The target is a DUF3077 domain-containing protein from Pseudomonas.

Target sequence: MNERVQVNTAGDATFSNHNSSNLPFFRVCPGISGEEALEQASILMNCVNTLTQLASVGDSNNALAWAAHYLGEQAKALVDDVTAGIQIAESRQA

Starting minibinder: DLIKEAKKAIKKLKKKPKGNWKYFMKNIFIDYMEDLISIIEAIEKILEESSDLLDDEIKKLFRKILKDAEQTLETLIEIIKQ

Predicted structure:
């Protein structure tokens, strides 16, 4: 009854809208295995956590905060796109 | 509740005046606290609604991402309280 689904990135998530047109610079490419995408998101999120801890002690030119922010955008996009891929996989089992 | 505390901190941060040293960090912190909240909410929803459909490795990875996002959000809340 509860059959496991194969999960891939959907290619729908976009990020990094830091421009006057508020358009994304980047998009997650479709078809990447969900496990590999989440491995990357996990590494990125660990980096974000570490950089945030370092920034809390001192960040005179804001470089640590910006790096954590940008890496966090990437982690969020990977999570969102894998989530979209799960939804696609669920619909194929319907 | 961590997400509720984070939303209060964002609201407090948005009220701070322009032109102090933390203004530039304020905008960075708001955006990335909102991203962390979104990650946490998305993962919690997926684990609640789709857990039986997912491989154990995928669930383990979601939980690792969730843990780091929660710890990061706690750190950001503490920074804002200073």

All structures here are computed, and every change in binding reflects how a prediction model rates the interface, not a measurement.

The first design carries the replacement F24L in the binder's second helix, where Phe24 only grazes the target's Asn62. Predicted binding is essentially unchanged, so the starting sequence remains the running best. Leu24 makes no lasting contact with the target, which suggests the aromatic ring contributes little here.

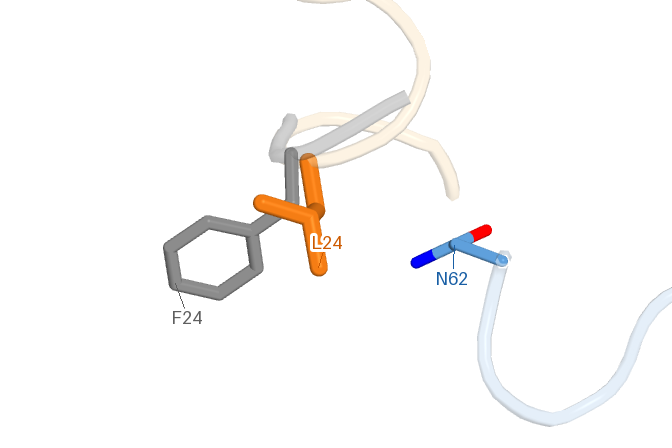
F24L beside the target's Asn62, with the old side chain in gray, the new one in orange and target residues in blue. These views use one predicted model apiece and draw its polar contacts as dashes; the description keeps to bonds found in a majority of the models.

I58E alters a residue in the binder's third helix that rests against the target's Val7. The design underperforms by a wide margin in silico and is dropped. Glu58 forms a salt bridge with the target's Arg4, but binder Leu53 loses its packing and backbone hydrogen bond with target Val5, and binder Ser50 loses its hydrogen bond to target Glu90. A charge in this nonpolar spot probably unsettles the hold on the target's N-terminal segment.

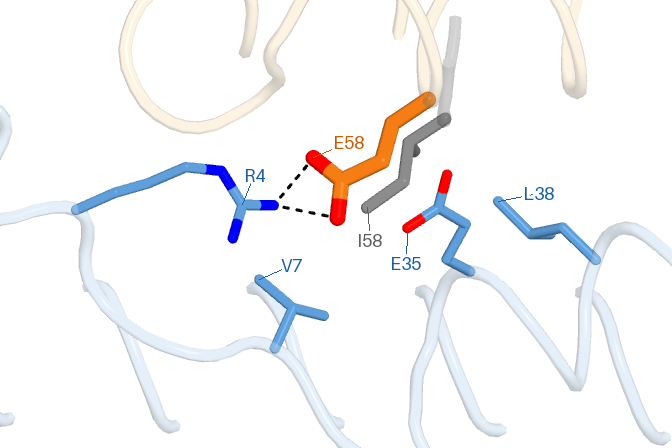
I58E with the target's Arg4, Val7, Glu35 and Leu38.

In the second helix, Ala42 scarcely reaches the target's Val79. Replacing it with arginine, A42R, is predicted to improve binding, and this design becomes the running best. Arg42 lies against the target's Val79 and Thr83 and forms a salt bridge with Asp80. Arginine likely suits the site because its long stem covers surface that alanine cannot reach while its charged tip meets an acid.

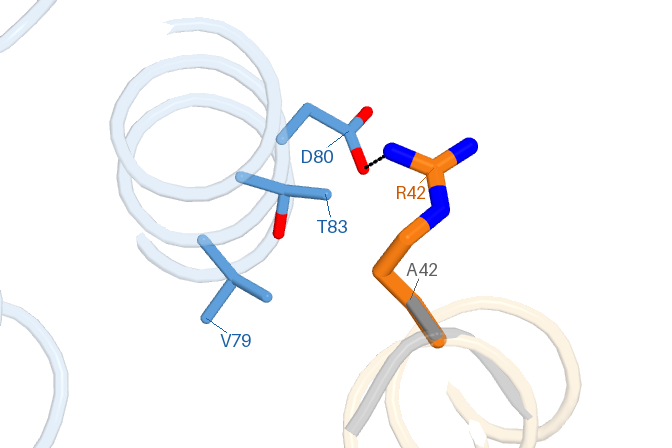
A42R with the target's Val79, Asp80 and Thr83.

With Arg42 in place, A69L enlarges a third-helix residue that sits against the target's Met45. The result is a much poorer predicted binder, and Ala69 stays. Leu69 still touches Met45, but the binder's Leu36 and Ile65 no longer do, and its Ser38 leaves target Lys76. Although binder Ile39 gains contact with target Val79, the larger side chain seems to crowd its neighbors off the methionine.

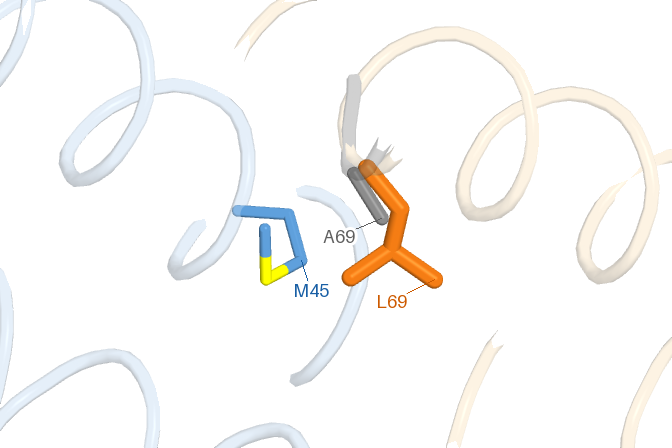
A69L with the target's Met45.

Near the end of the third helix, Ile79 contacts the target's Ser56. The I79M design performs on a par with the running best in silico and is not kept. Met79 makes the same contact, so this edge of the interface appears to accept either nonpolar shape.

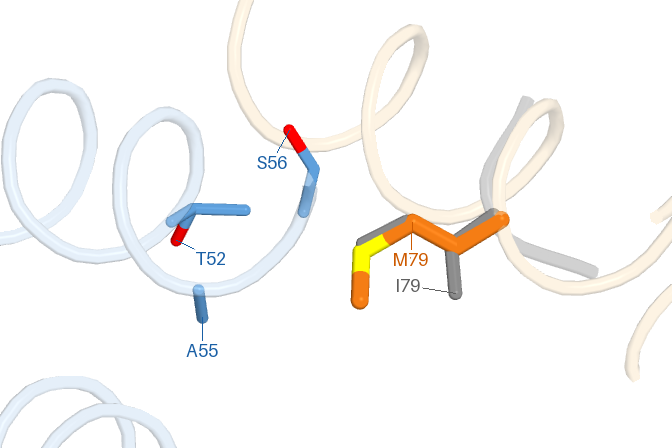
I79M with the target's Thr52, Ala55 and Ser56.

I65V removes one carbon from a third-helix residue nestled among the target's Leu38, Ala41, Ser42, Met45 and Val79. This replacement is predicted to impair binding and is set aside. Val65 reaches only Ala41 and Ser42, and binder Asp68 loses its contact with target Asn46 and its hydrogen bond to Asn49. New contacts from binder Ile43 and Ile58 apparently cannot make up for an underfilled pocket.

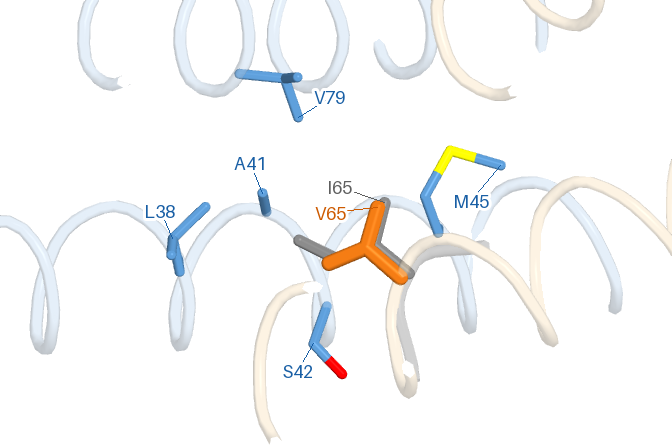
I65V with the target's Leu38, Ala41, Ser42, Met45 and Val79.

Asp55, in the loop between the binder's second and third helices, only brushes the target's Arg4 in the running best. D55N removes its charge and leaves predicted binding about level, so it is not carried forward. Asn55 hydrogen-bonds to target Glu35, while binder Leu53 loses its packing against target Val5. The gain and loss may offset each other.

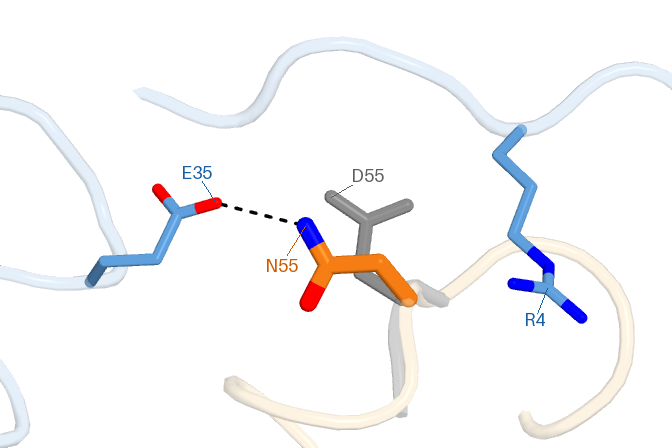
D55N with the target's Arg4 and Glu35.

D55S puts a smaller polar residue in place of the same aspartate, with its faint contact to target Arg4. The design is neither a better nor a poorer predicted binder, and Asp55 remains. Ser55 leans on the target's Glu3 instead, suggesting that this loop position has no essential partner.

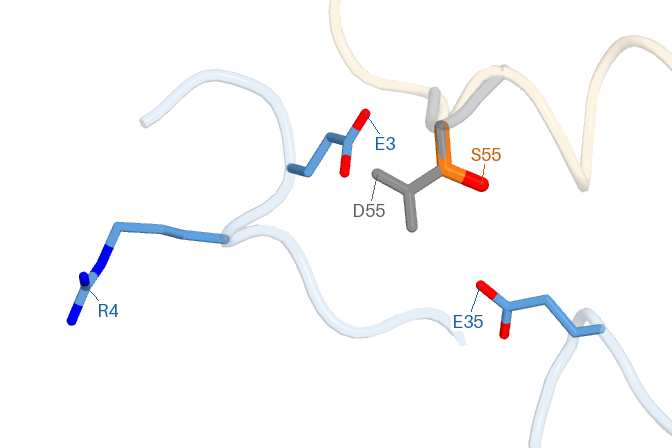
D55S with the target's Glu3, Arg4 and Glu35.

The third helix's Phe62 bridges the target's Leu38 and Ile86. With F62H, the design matches the running best in silico without displacing it. His62 keeps the Leu38 contact and gives up Ile86, so a smaller, more polar ring seems adequate.

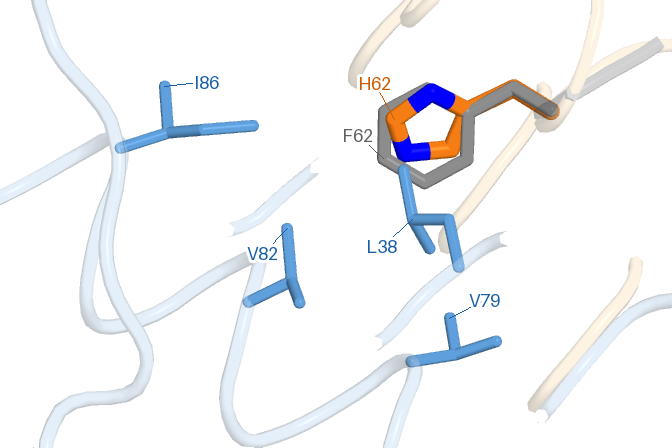
F62H with the target's Leu38, Val79, Val82 and Ile86.

F62W places a larger ring at that same site between target Leu38 and Ile86. Predicted binding is severely impaired, and the replacement is discarded. The model cannot place this binder with confidence, so its contacts offer no explanation. Since phenylalanine and histidine both fit, tryptophan's double ring may simply be too bulky.

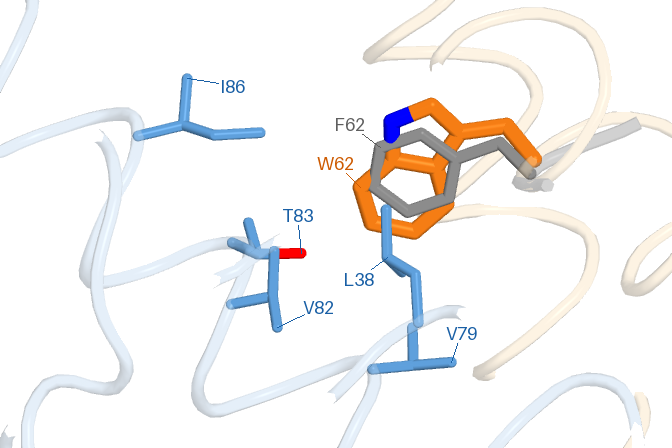
F62W with the target's Leu38, Val79, Val82, Thr83 and Ile86.

At the end of the second helix, Asp52 touches and hydrogen-bonds to the target's Asn2. D52I makes no appreciable difference to predicted binding, and the running best stands. Ile52 settles against target Val5, Ile86, Ala89, Glu90 and Gln93, but binder Leu53 loses its packing on Val5 and Glu90, and binder Ile58 leaves target Val7. The isoleucine appears largely to take over its neighbor's role.

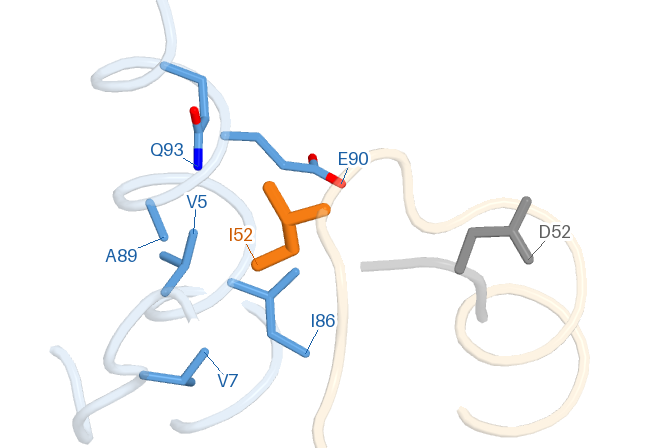
D52I, with the old binder overlaid on the new pose, among the target's Val5, Val7, Ile86, Ala89, Glu90 and Gln93.

Y32D replaces a second-helix tyrosine that lies against the target's Val48, Ala68 and His69 and hydrogen-bonds to Thr52. The design outperforms the running best in silico and takes its place. Asp32 touches only His69, now with a hydrogen bond. Elsewhere, binder Asp35 is no longer close to the like-charged target Glu73, though binder Thr72 loses its hydrogen bond to target Asn49. A short acid pairing with the histidine, together with reduced repulsion, may outweigh the lost aromatic packing.

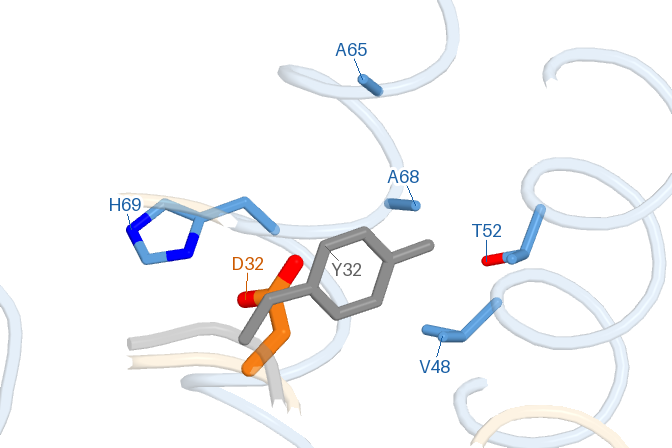
Y32D with the target's Val48, Thr52, Ala65, Ala68 and His69.

The running best now carries Arg42 and Asp32. E57R reverses the charge of a third-helix residue that presses against the target's Glu35, a fellow acid. Predicted binding barely moves, and Glu57 is retained. Arg57 forms salt bridges with target Glu35 and Glu39, but these may be too exposed to water to add much.

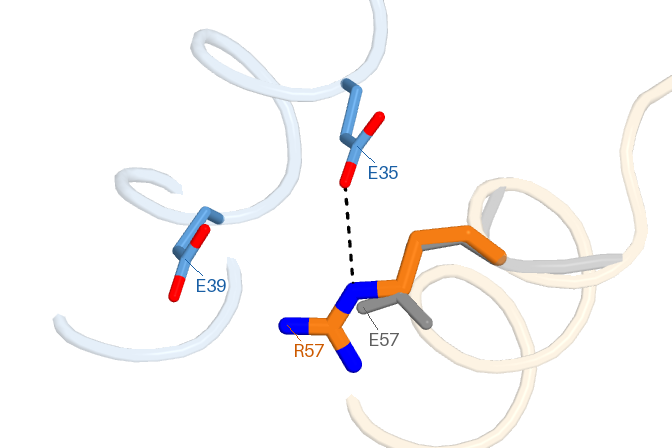
E57R with the target's Glu35 and Glu39.

Ser38 in the second helix makes only glancing contact with the target's Lys76. The S38E design is a comparable predicted binder and is not adopted. Glu38 rests against Lys76 and forms a salt bridge with it. However, binder Arg42 now sits near that same positive charge, and binder Ile65 loses contact with target Leu38, which may cancel the benefit.

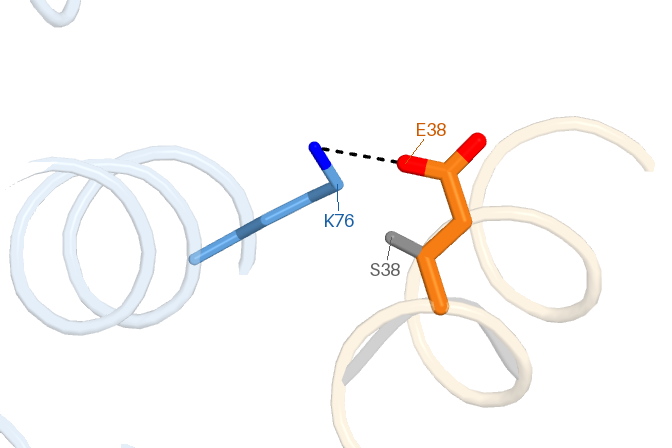
S38E with the target's Lys76.

D55S is tried again, now alongside Asp32, with the loop's Asp55 still just skimming target Arg4. The design holds level in silico, and the running best is unchanged. This time Ser55 hydrogen-bonds to target Glu35, and binder Glu57 is no longer close to that acid. The serine's change of partner fits a loosely held position.

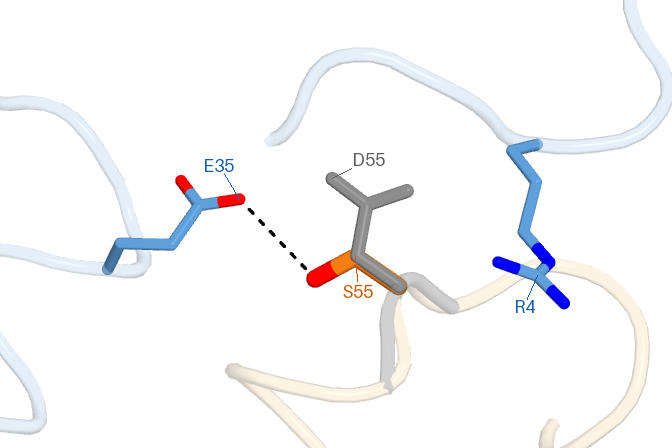
D55S with the target's Arg4 and Glu35.

S50F replaces a second-helix serine that hydrogen-bonds to the target's Glu90. It is predicted neither to improve nor to impair binding, and Ser50 stays. Phe50 lies across target Ile86 and Glu90, apparently trading the hydrogen bond for packing of similar value.

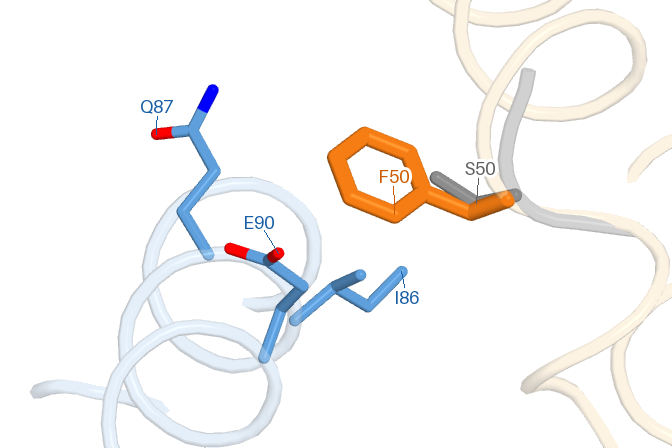
S50F with the target's Ile86, Gln87 and Glu90.

In the binder's loop, Leu54 contacts the target's Ile86 and makes a backbone hydrogen bond to Arg4. L54I gives a similar predicted binder and is left behind. Ile54 keeps the Ile86 contact but not the hydrogen bond, and binder Ser50 and Leu53 let go of target Glu90. Binder Lys59 also moves away from the like-charged Arg4, perhaps compensating.

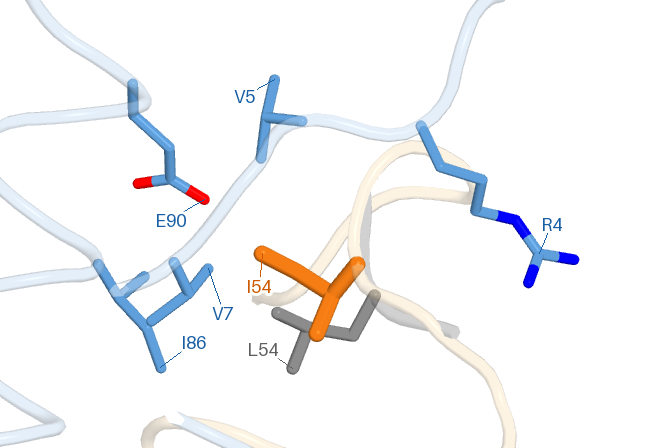
L54I with the target's Arg4, Val5, Val7, Ile86 and Glu90.

Q71E adds a charge to a third-helix residue that hydrogen-bonds to the target's Asn49. In silico the design ties with the running best, which keeps Gln71. Glu71 preserves the bond, probably because either side chain can accept a hydrogen from the asparagine.

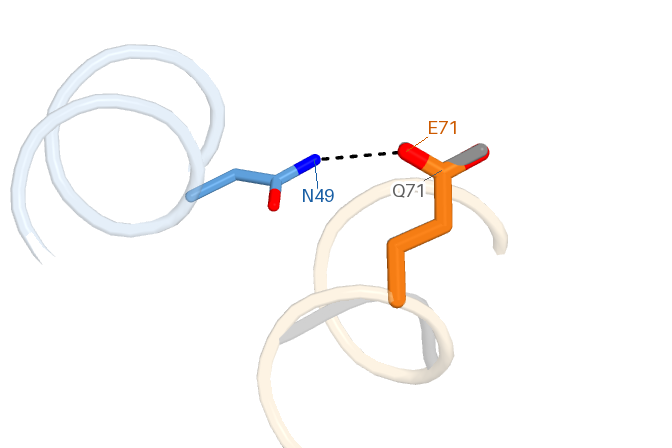
Q71E with the target's Asn49.

L54R puts a positive charge on the loop residue that contacts target Ile86 and bonds through its backbone to Arg4. Predicted binding stays much the same, and Leu54 is kept. Arg54 forms a salt bridge with target Glu90, which also exchanges its hydrogen bond to binder Ser50 for one to Ser51. Binder Ile46 leaves target Ile86, and binder Leu53 loses its backbone bond to target Val5. This region seems able to rearrange at little cost.

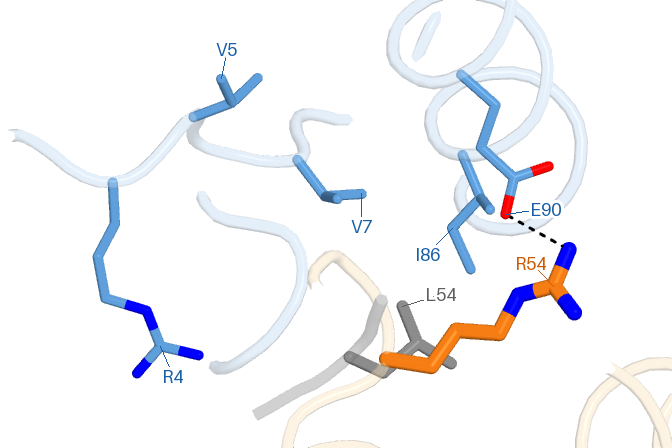
L54R with the target's Arg4, Val5, Val7, Ile86 and Glu90.

The best design overall combines A42R and Y32D. It is a far better predicted binder than the starting sequence, and its interface is modelled with confidence.

Final sequence: DLIKEAKKAIKKLKKKPKGNWKYFMKNIFIDDMEDLISIIERIEKILEESSDLLDDEIKKLFRKILKDAEQTLETLIEIIKQ

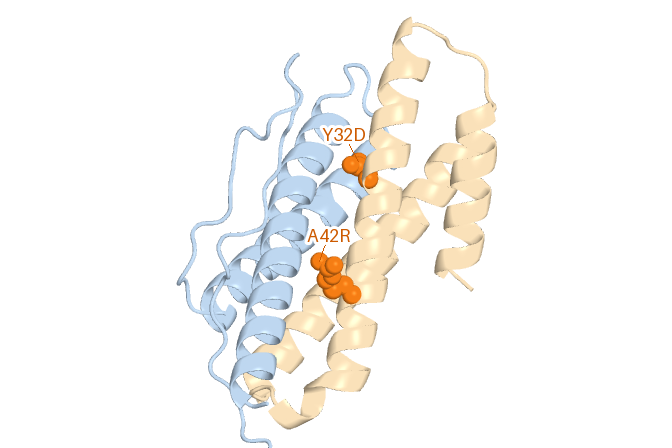
The final complex, with the target in pale blue, the binder in pale orange and the side chains that differ from the start as orange spheres.

Against this target, the predictions favor a closely fitted nonpolar core on the binder's third helix. Ile65 fills the pocket around target Leu38, Met45 and Val79, a small Ala69 leaves room at Met45, and a single ring at position 62 meets Leu38. Position 58 does best as a nonpolar residue beside target Val7. On the second helix, they favor a long, positive Arg42 reaching target Asp80 and a short, acidic Asp32 bonding to target His69.

The replacements to avoid, by these predictions, are an acid at binder position 58, extra bulk at 62 or 69, and a shorter side chain at 65. Binder positions 24, 38, 50, 52, 54, 55, 57, 71 and 79 tolerate the replacements tried, but even new salt bridges from 38, 54 and 57 bring no predicted gain.